User: The target is an NTP pyrophosphohydrolase MazG-like domain-containing protein.

Target sequence: MVDLQKQIDTWIKSHGGYWPPLSMLSAVLEELGELSKEINYVEGYKPRKENHLSHSIGEELADTVFALICIANHYQINLQEELRKVLKKYSNRDANRFT

Starting antibody Fv, numbered sequentially along each chain: VH: QVQLVQSGAEVKKPGSSVKVSCKASGGTINNYAINWVRQAPGQGLEWMGGIFPLKDTKNYAQKFQGRVTITADKSTSTAYMELSSLRSEDTAVYYCARYTIFDFGYDKYEVVWGQGTTVTVSS VL: QSVLTQPPSASGTPGQRVTISCSGSSSITGFYIFNWYQQLPGTAPKLLIYDNNKRPSGVPDRFSGSKSGTSASLAISGLQSEDEADYYCAANFKHATGMVFGGGIKLTVL

Reply: All structures and binding effects here are predictions, not measurements, and may be mistaken.

User: Light-chain Phe93, in CDR-L3, rests against target Trp11. Is the interaction likely to be reinforced by changing phenylalanine 93 to valine?

Reply: No, it is likely to be severely undermined. No reliable bound structure emerges. Valine is probably too small to stand in for a ring lying against tryptophan.

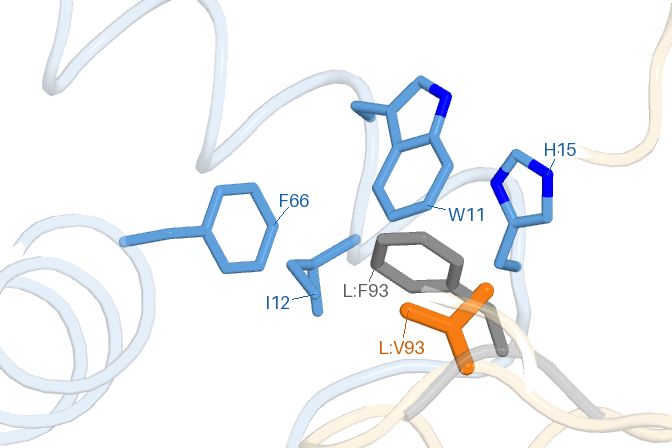
Light-chain phenylalanine 93 (gray) to valine (orange), with target Trp11, Ile12, His15 and Phe66 in blue. Dashes in these pictures mark polar contacts in a single prediction; the discussion ignores those that don't recur across predictions.

User: Light-chain Ala96 touches target His15 and hydrogen-bonds through its backbone to target Trp19. In what direction, if any, would alanine 96 to methionine move binding?

Reply: Sharply downward, by prediction. The antibody's placement becomes uncertain, perhaps because a long side chain has no room here.

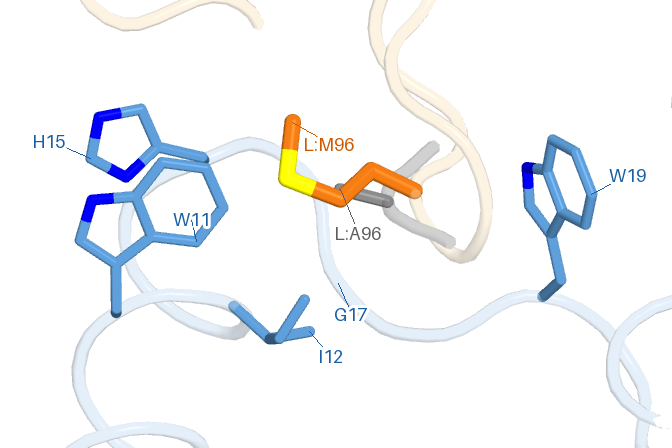
Light-chain alanine 96 to methionine, near target His15 and Trp19.

User: Light-chain His95 pairs backbones with target Trp19 and meets target Phe66, Ala67 and Cys70. Does histidine 95 to phenylalanine make binding tighter or looser?

Reply: Neither; it is predicted to bind about as well, so histidine stays. Phenylalanine keeps those contacts and adds packing against target Trp19, Met24 and Ala27. Either ring seems to suit this largely nonpolar pocket.

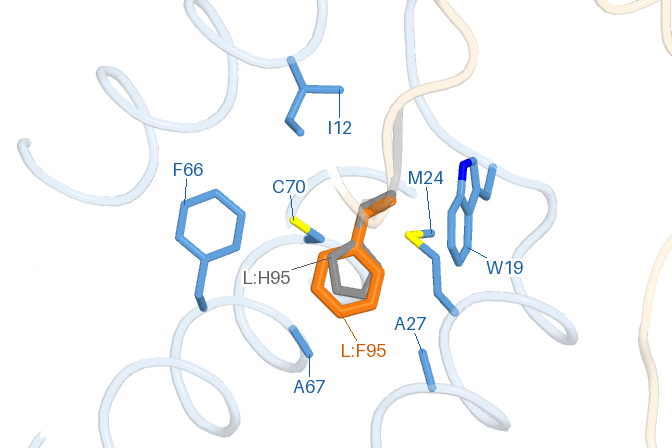
Light-chain histidine 95 to phenylalanine, among target Trp19, Met24, Phe66 and Cys70.

User: Light-chain Lys94 lies against target Trp19 and forms salt bridges with target Glu30 and Glu31. Tell me whether lysine 94 to asparagine gains or loses affinity.

Reply: It loses a great deal of predicted affinity, leaving no dependable binding arrangement. Short, neutral asparagine presumably cannot replace a positive charge that reaches both glutamates.

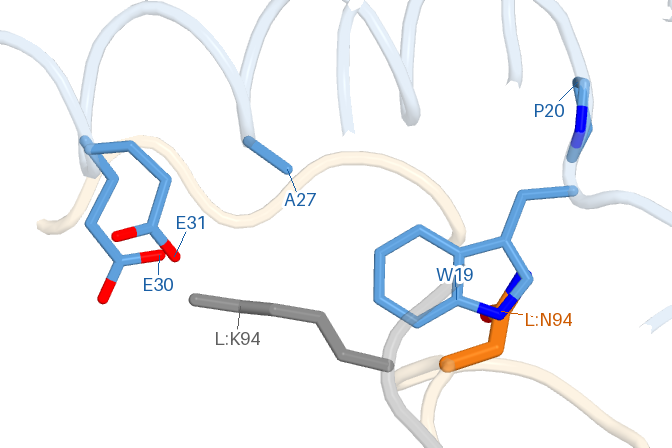
Light-chain lysine 94 to asparagine, superimposed on the earlier design's pose beside target Trp19, Glu30 and Glu31.

User: Heavy-chain Asp103, in CDR-H3, only grazes target Leu22. Is aspartate 103 to lysine likely to reinforce the interaction?

Reply: No, it is likely left as is, and aspartate remains. Lysine leans more fully on that leucine, but charge appears to matter little here.

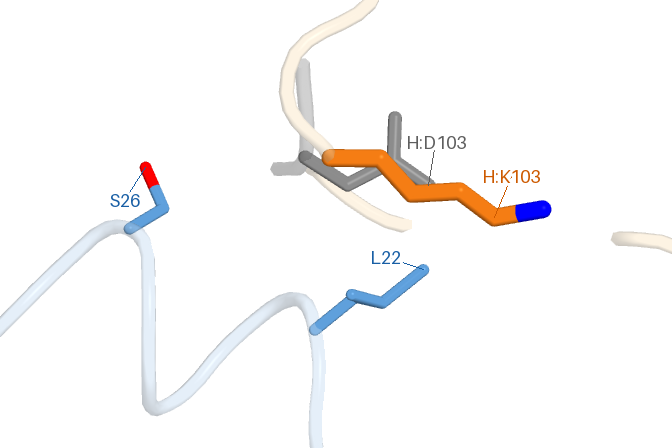
Heavy-chain aspartate 103 to lysine, near target Leu22 and Ser26.

User: Heavy-chain Lys55, in CDR-H2, has no consistent contact with the target. Which way, if any, would lysine 55 to glutamate move binding?

Reply: Upward in the predictions, making this the best design so far. Glu55 meets target Pro20, and heavy-chain Phe52 gains target Trp19. Meanwhile, heavy-chain Phe102 loses its backbone hydrogen bond to target Ser23, heavy-chain Phe104 leaves target Leu25, and light-chain Ile33 leaves target Trp19. This mixed exchange does not clearly explain the gain.

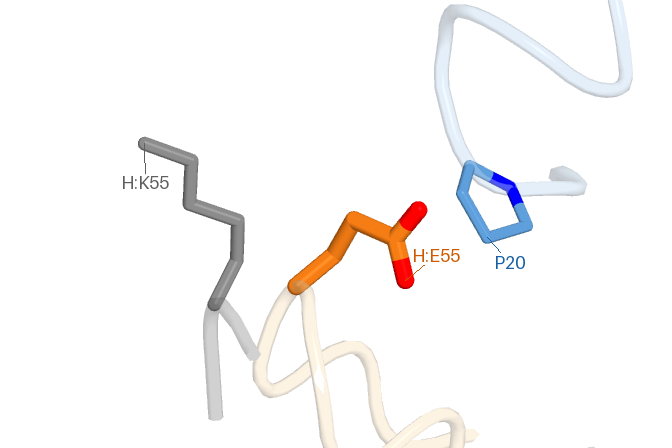
Heavy-chain lysine 55 to glutamate, beside target Pro20.

User: Light-chain Gly98 shares a backbone hydrogen bond with target His15. With glycine 98 to serine, is binding tighter or looser than in the best design so far?

Reply: Far looser, as modelled, with no trustworthy complex to inspect. The loop may need glycine's flexibility or small size to bring the backbones together.

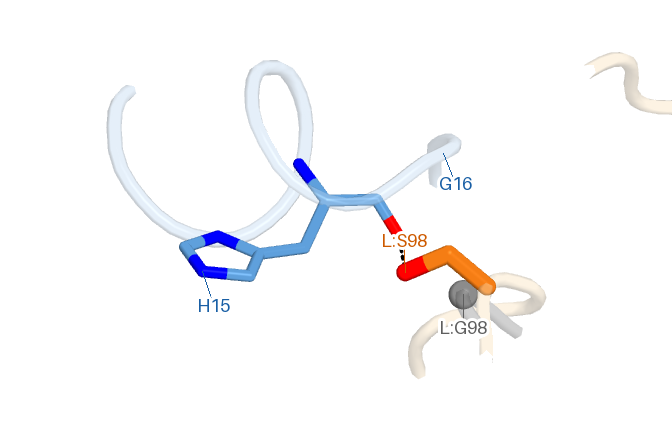
Light-chain glycine 98 to serine, near target His15 and Gly16.

User: Heavy-chain Phe52, in CDR-H2, now contacts target Trp19 and Pro20. Does phenylalanine 52 to tryptophan gain or lose affinity?

Reply: It loses predicted affinity. Both contacts persist, and heavy-chain Asn59 even picks up target Gly17, so the contacts do not account for the loss. The larger ring may fit less comfortably.

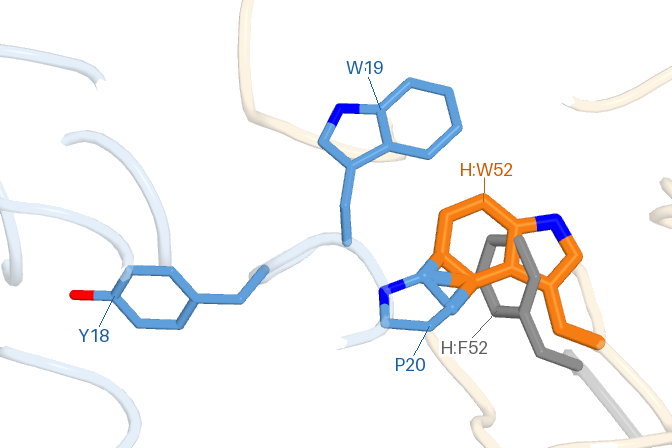
Heavy-chain phenylalanine 52 to tryptophan, with target Tyr18, Trp19 and Pro20.

User: At that same spot against target Trp19 and Pro20, is heavy-chain phenylalanine 52 to isoleucine likely to reinforce the interaction?

Reply: No, it is likely undermined. Isoleucine holds only the proline, and light-chain Thr97 loses a hydrogen bond to the backbone of target Gly17. Phenylalanine, which stays, seems to offer enough reach without excess bulk.

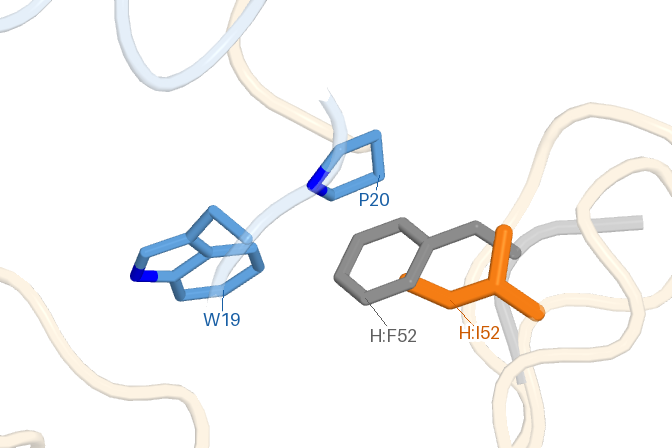
Heavy-chain phenylalanine 52 to isoleucine, with target Trp19 and Pro20.

User: This round returns to light-chain Ala96, which contacts target His15 and Trp19. Where would alanine 96 to tryptophan move binding?

Reply: Steeply downward, according to the predictions, which settle on no convincing placement. As with methionine, extra bulk probably crowds a site where the backbone must come close.

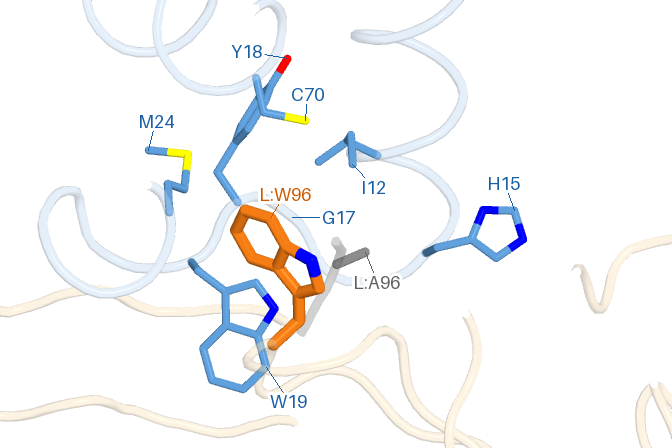
Light-chain alanine 96 to tryptophan, superimposed on the earlier design's pose among target Ile12, His15 and Trp19.

User: Light-chain Phe31, in CDR-L1, just brushes target Phe66. Does phenylalanine 31 to arginine make the antibody bind more tightly or more loosely?

Reply: More tightly, by prediction, and the replacement is carried forward. Arginine forms salt bridges with target Glu31 and Asp63 and lies against the latter. Heavy-chain Asn59 and Gln62 gain target Gly17 and Ser14 respectively, while light-chain Phe93 trades target His15 for Phe66. A long, positive side chain plausibly suits this acidic patch better than a scarcely engaged ring.

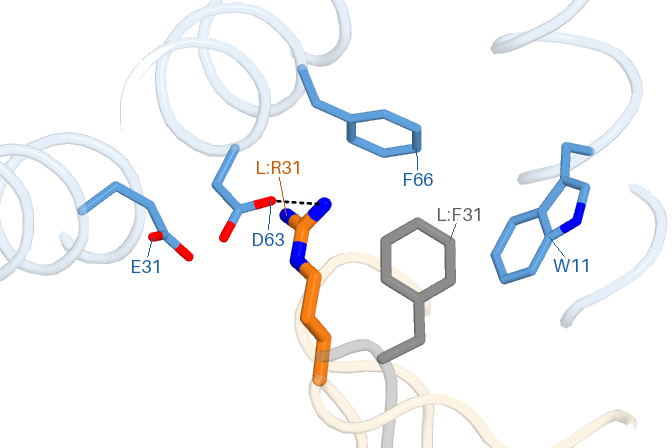
Light-chain phenylalanine 31 to arginine, near target Glu31, Asp63 and Phe66.

User: Light-chain Phe93 now sits among target Trp11, Ile12 and Phe66. Tell me whether phenylalanine 93 to isoleucine gains or loses affinity.

Reply: It loses heavily in computed affinity, and its contacts cannot be assigned reliably. Being hydrophobic is apparently not enough; a branched side chain lacks the ring's broad face.

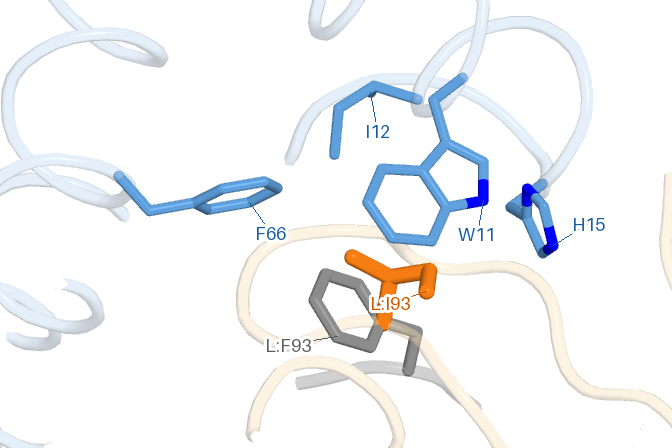
Light-chain phenylalanine 93 to isoleucine, among target Trp11, Ile12 and Phe66.

User: Within that same cluster, is light-chain phenylalanine 93 to proline likely to reinforce the interaction?

Reply: No, it is likely undermined. Proline touches target Trp11 and His15 but not Ile12 or Phe66, and heavy-chain Asn59 and Gln62 let go of target Gly17 and Ser14. Lost aromatic packing is a plausible cause, though the contacts do not explain why proline costs less than isoleucine.

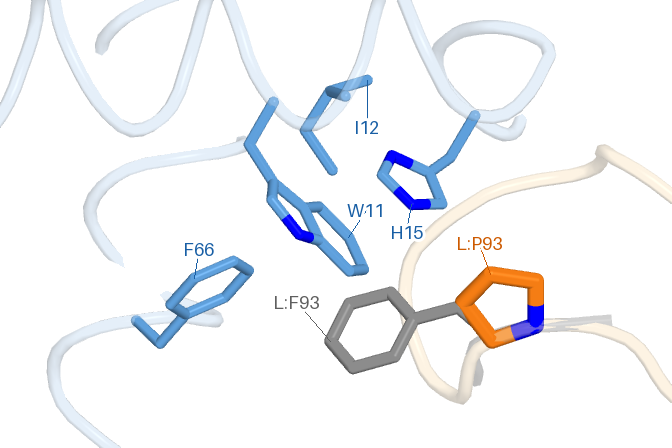
Light-chain phenylalanine 93 to proline, with target Trp11, Ile12, His15 and Phe66.

User: Heavy-chain Phe102, in CDR-H3, rests on target Ser26. In what direction, if any, would phenylalanine 102 to proline move binding?

Reply: Upward, as computed, so this becomes the best design so far. Proline settles against target Trp19, and the backbone hydrogen bond to target Ser23 returns. Its rigidity may hold the loop in a shape that suits both contacts.

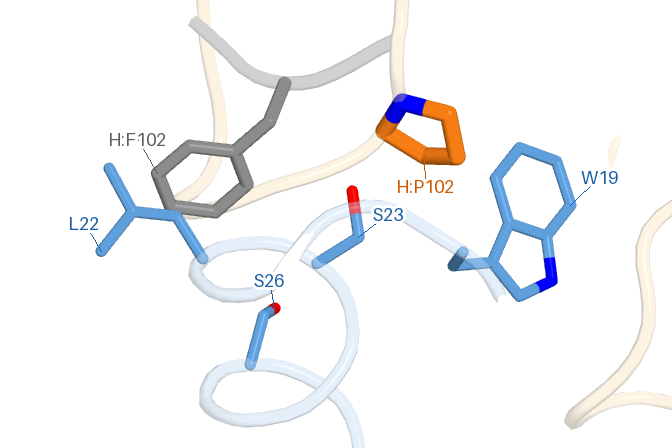
Heavy-chain phenylalanine 102 to proline, near target Trp19, Ser23 and Ser26.

User: In that design, light-chain Phe93 contacts target Trp11 and Phe66. Does phenylalanine 93 to leucine make binding tighter or looser?

Reply: It is expected to be much looser. Leucine meets target Trp11 and His15 but misses Phe66. Packing also disappears between heavy-chain Phe52 and target Trp19, heavy-chain Asn59 and target Gly17, and light-chain Arg31 and target Asp63. The aromatic ring may help seat both chains.

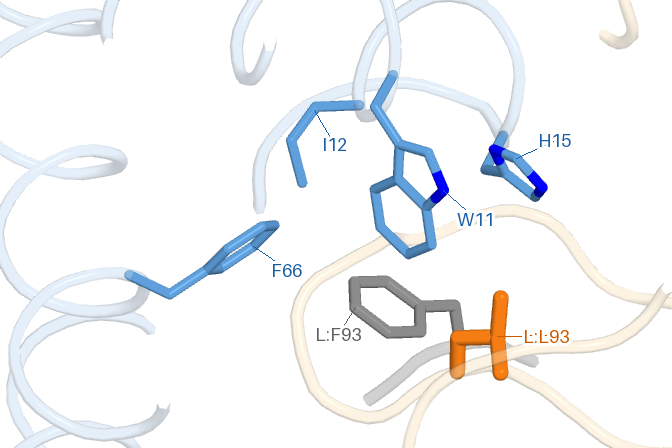
Light-chain phenylalanine 93 to leucine, with target Trp11, His15 and Phe66.

User: Which design ranks highest overall?

Reply: The one combining heavy-chain lysine 55 to glutamate, light-chain phenylalanine 31 to arginine and heavy-chain phenylalanine 102 to proline. It is predicted to bind far better than the start, with a confidently modelled interface.

Its sequence: VH: QVQLVQSGAEVKKPGSSVKVSCKASGGTINNYAINWVRQAPGQGLEWMGGIFPLEDTKNYAQKFQGRVTITADKSTSTAYMELSSLRSEDTAVYYCARYTIPDFGYDKYEVVWGQGTTVTVSS VL: QSVLTQPPSASGTPGQRVTISCSGSSSITGRYIFNWYQQLPGTAPKLLIYDNNKRPSGVPDRFSGSKSGTSASLAISGLQSEDEADYYCAANFKHATGMVFGGGIKLTVL

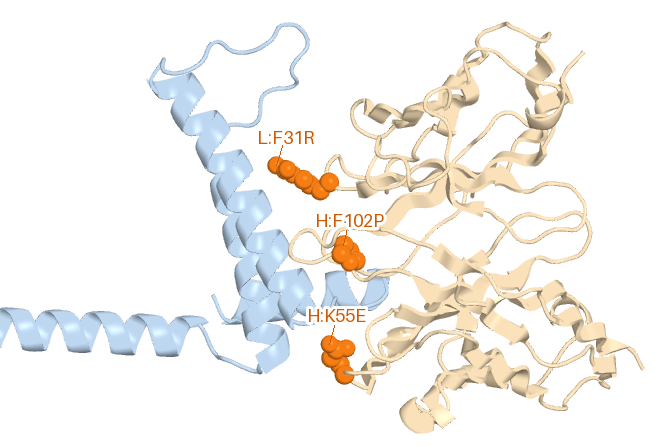
The whole final complex, with the target pale blue, the antibody pale orange and the side chains that differ from the start as orange spheres.

User: What does this target want from a binder?

Reply: The predictions favor a close fit between CDR-L3 and the target stretch from His15 to Trp19, held by hydrogen bonds that largely involve backbone atoms. On the light chain, that means small Ala96 and Gly98 flanking the hydrogen-bonding Thr97, an aromatic Phe93 against target Trp11 and Phe66, and either histidine or phenylalanine at 95. They also favor long, positive side chains at light-chain 94 and 31, facing target Glu30, Glu31, Glu60 and Asp63.

On the heavy chain, they favor Phe52, Glu55 and a rigid Pro102 around target Trp19 and Pro20, while position 103 accepts aspartate or lysine. Heavy-chain Ile101 and Phe104 add packing, though no round tests them.

They argue against enlarging light-chain 96 or 98, removing the charge at light-chain 94, giving up the aromatic ring at light-chain 93, or exchanging heavy-chain Phe52 for a bulkier or branched side chain.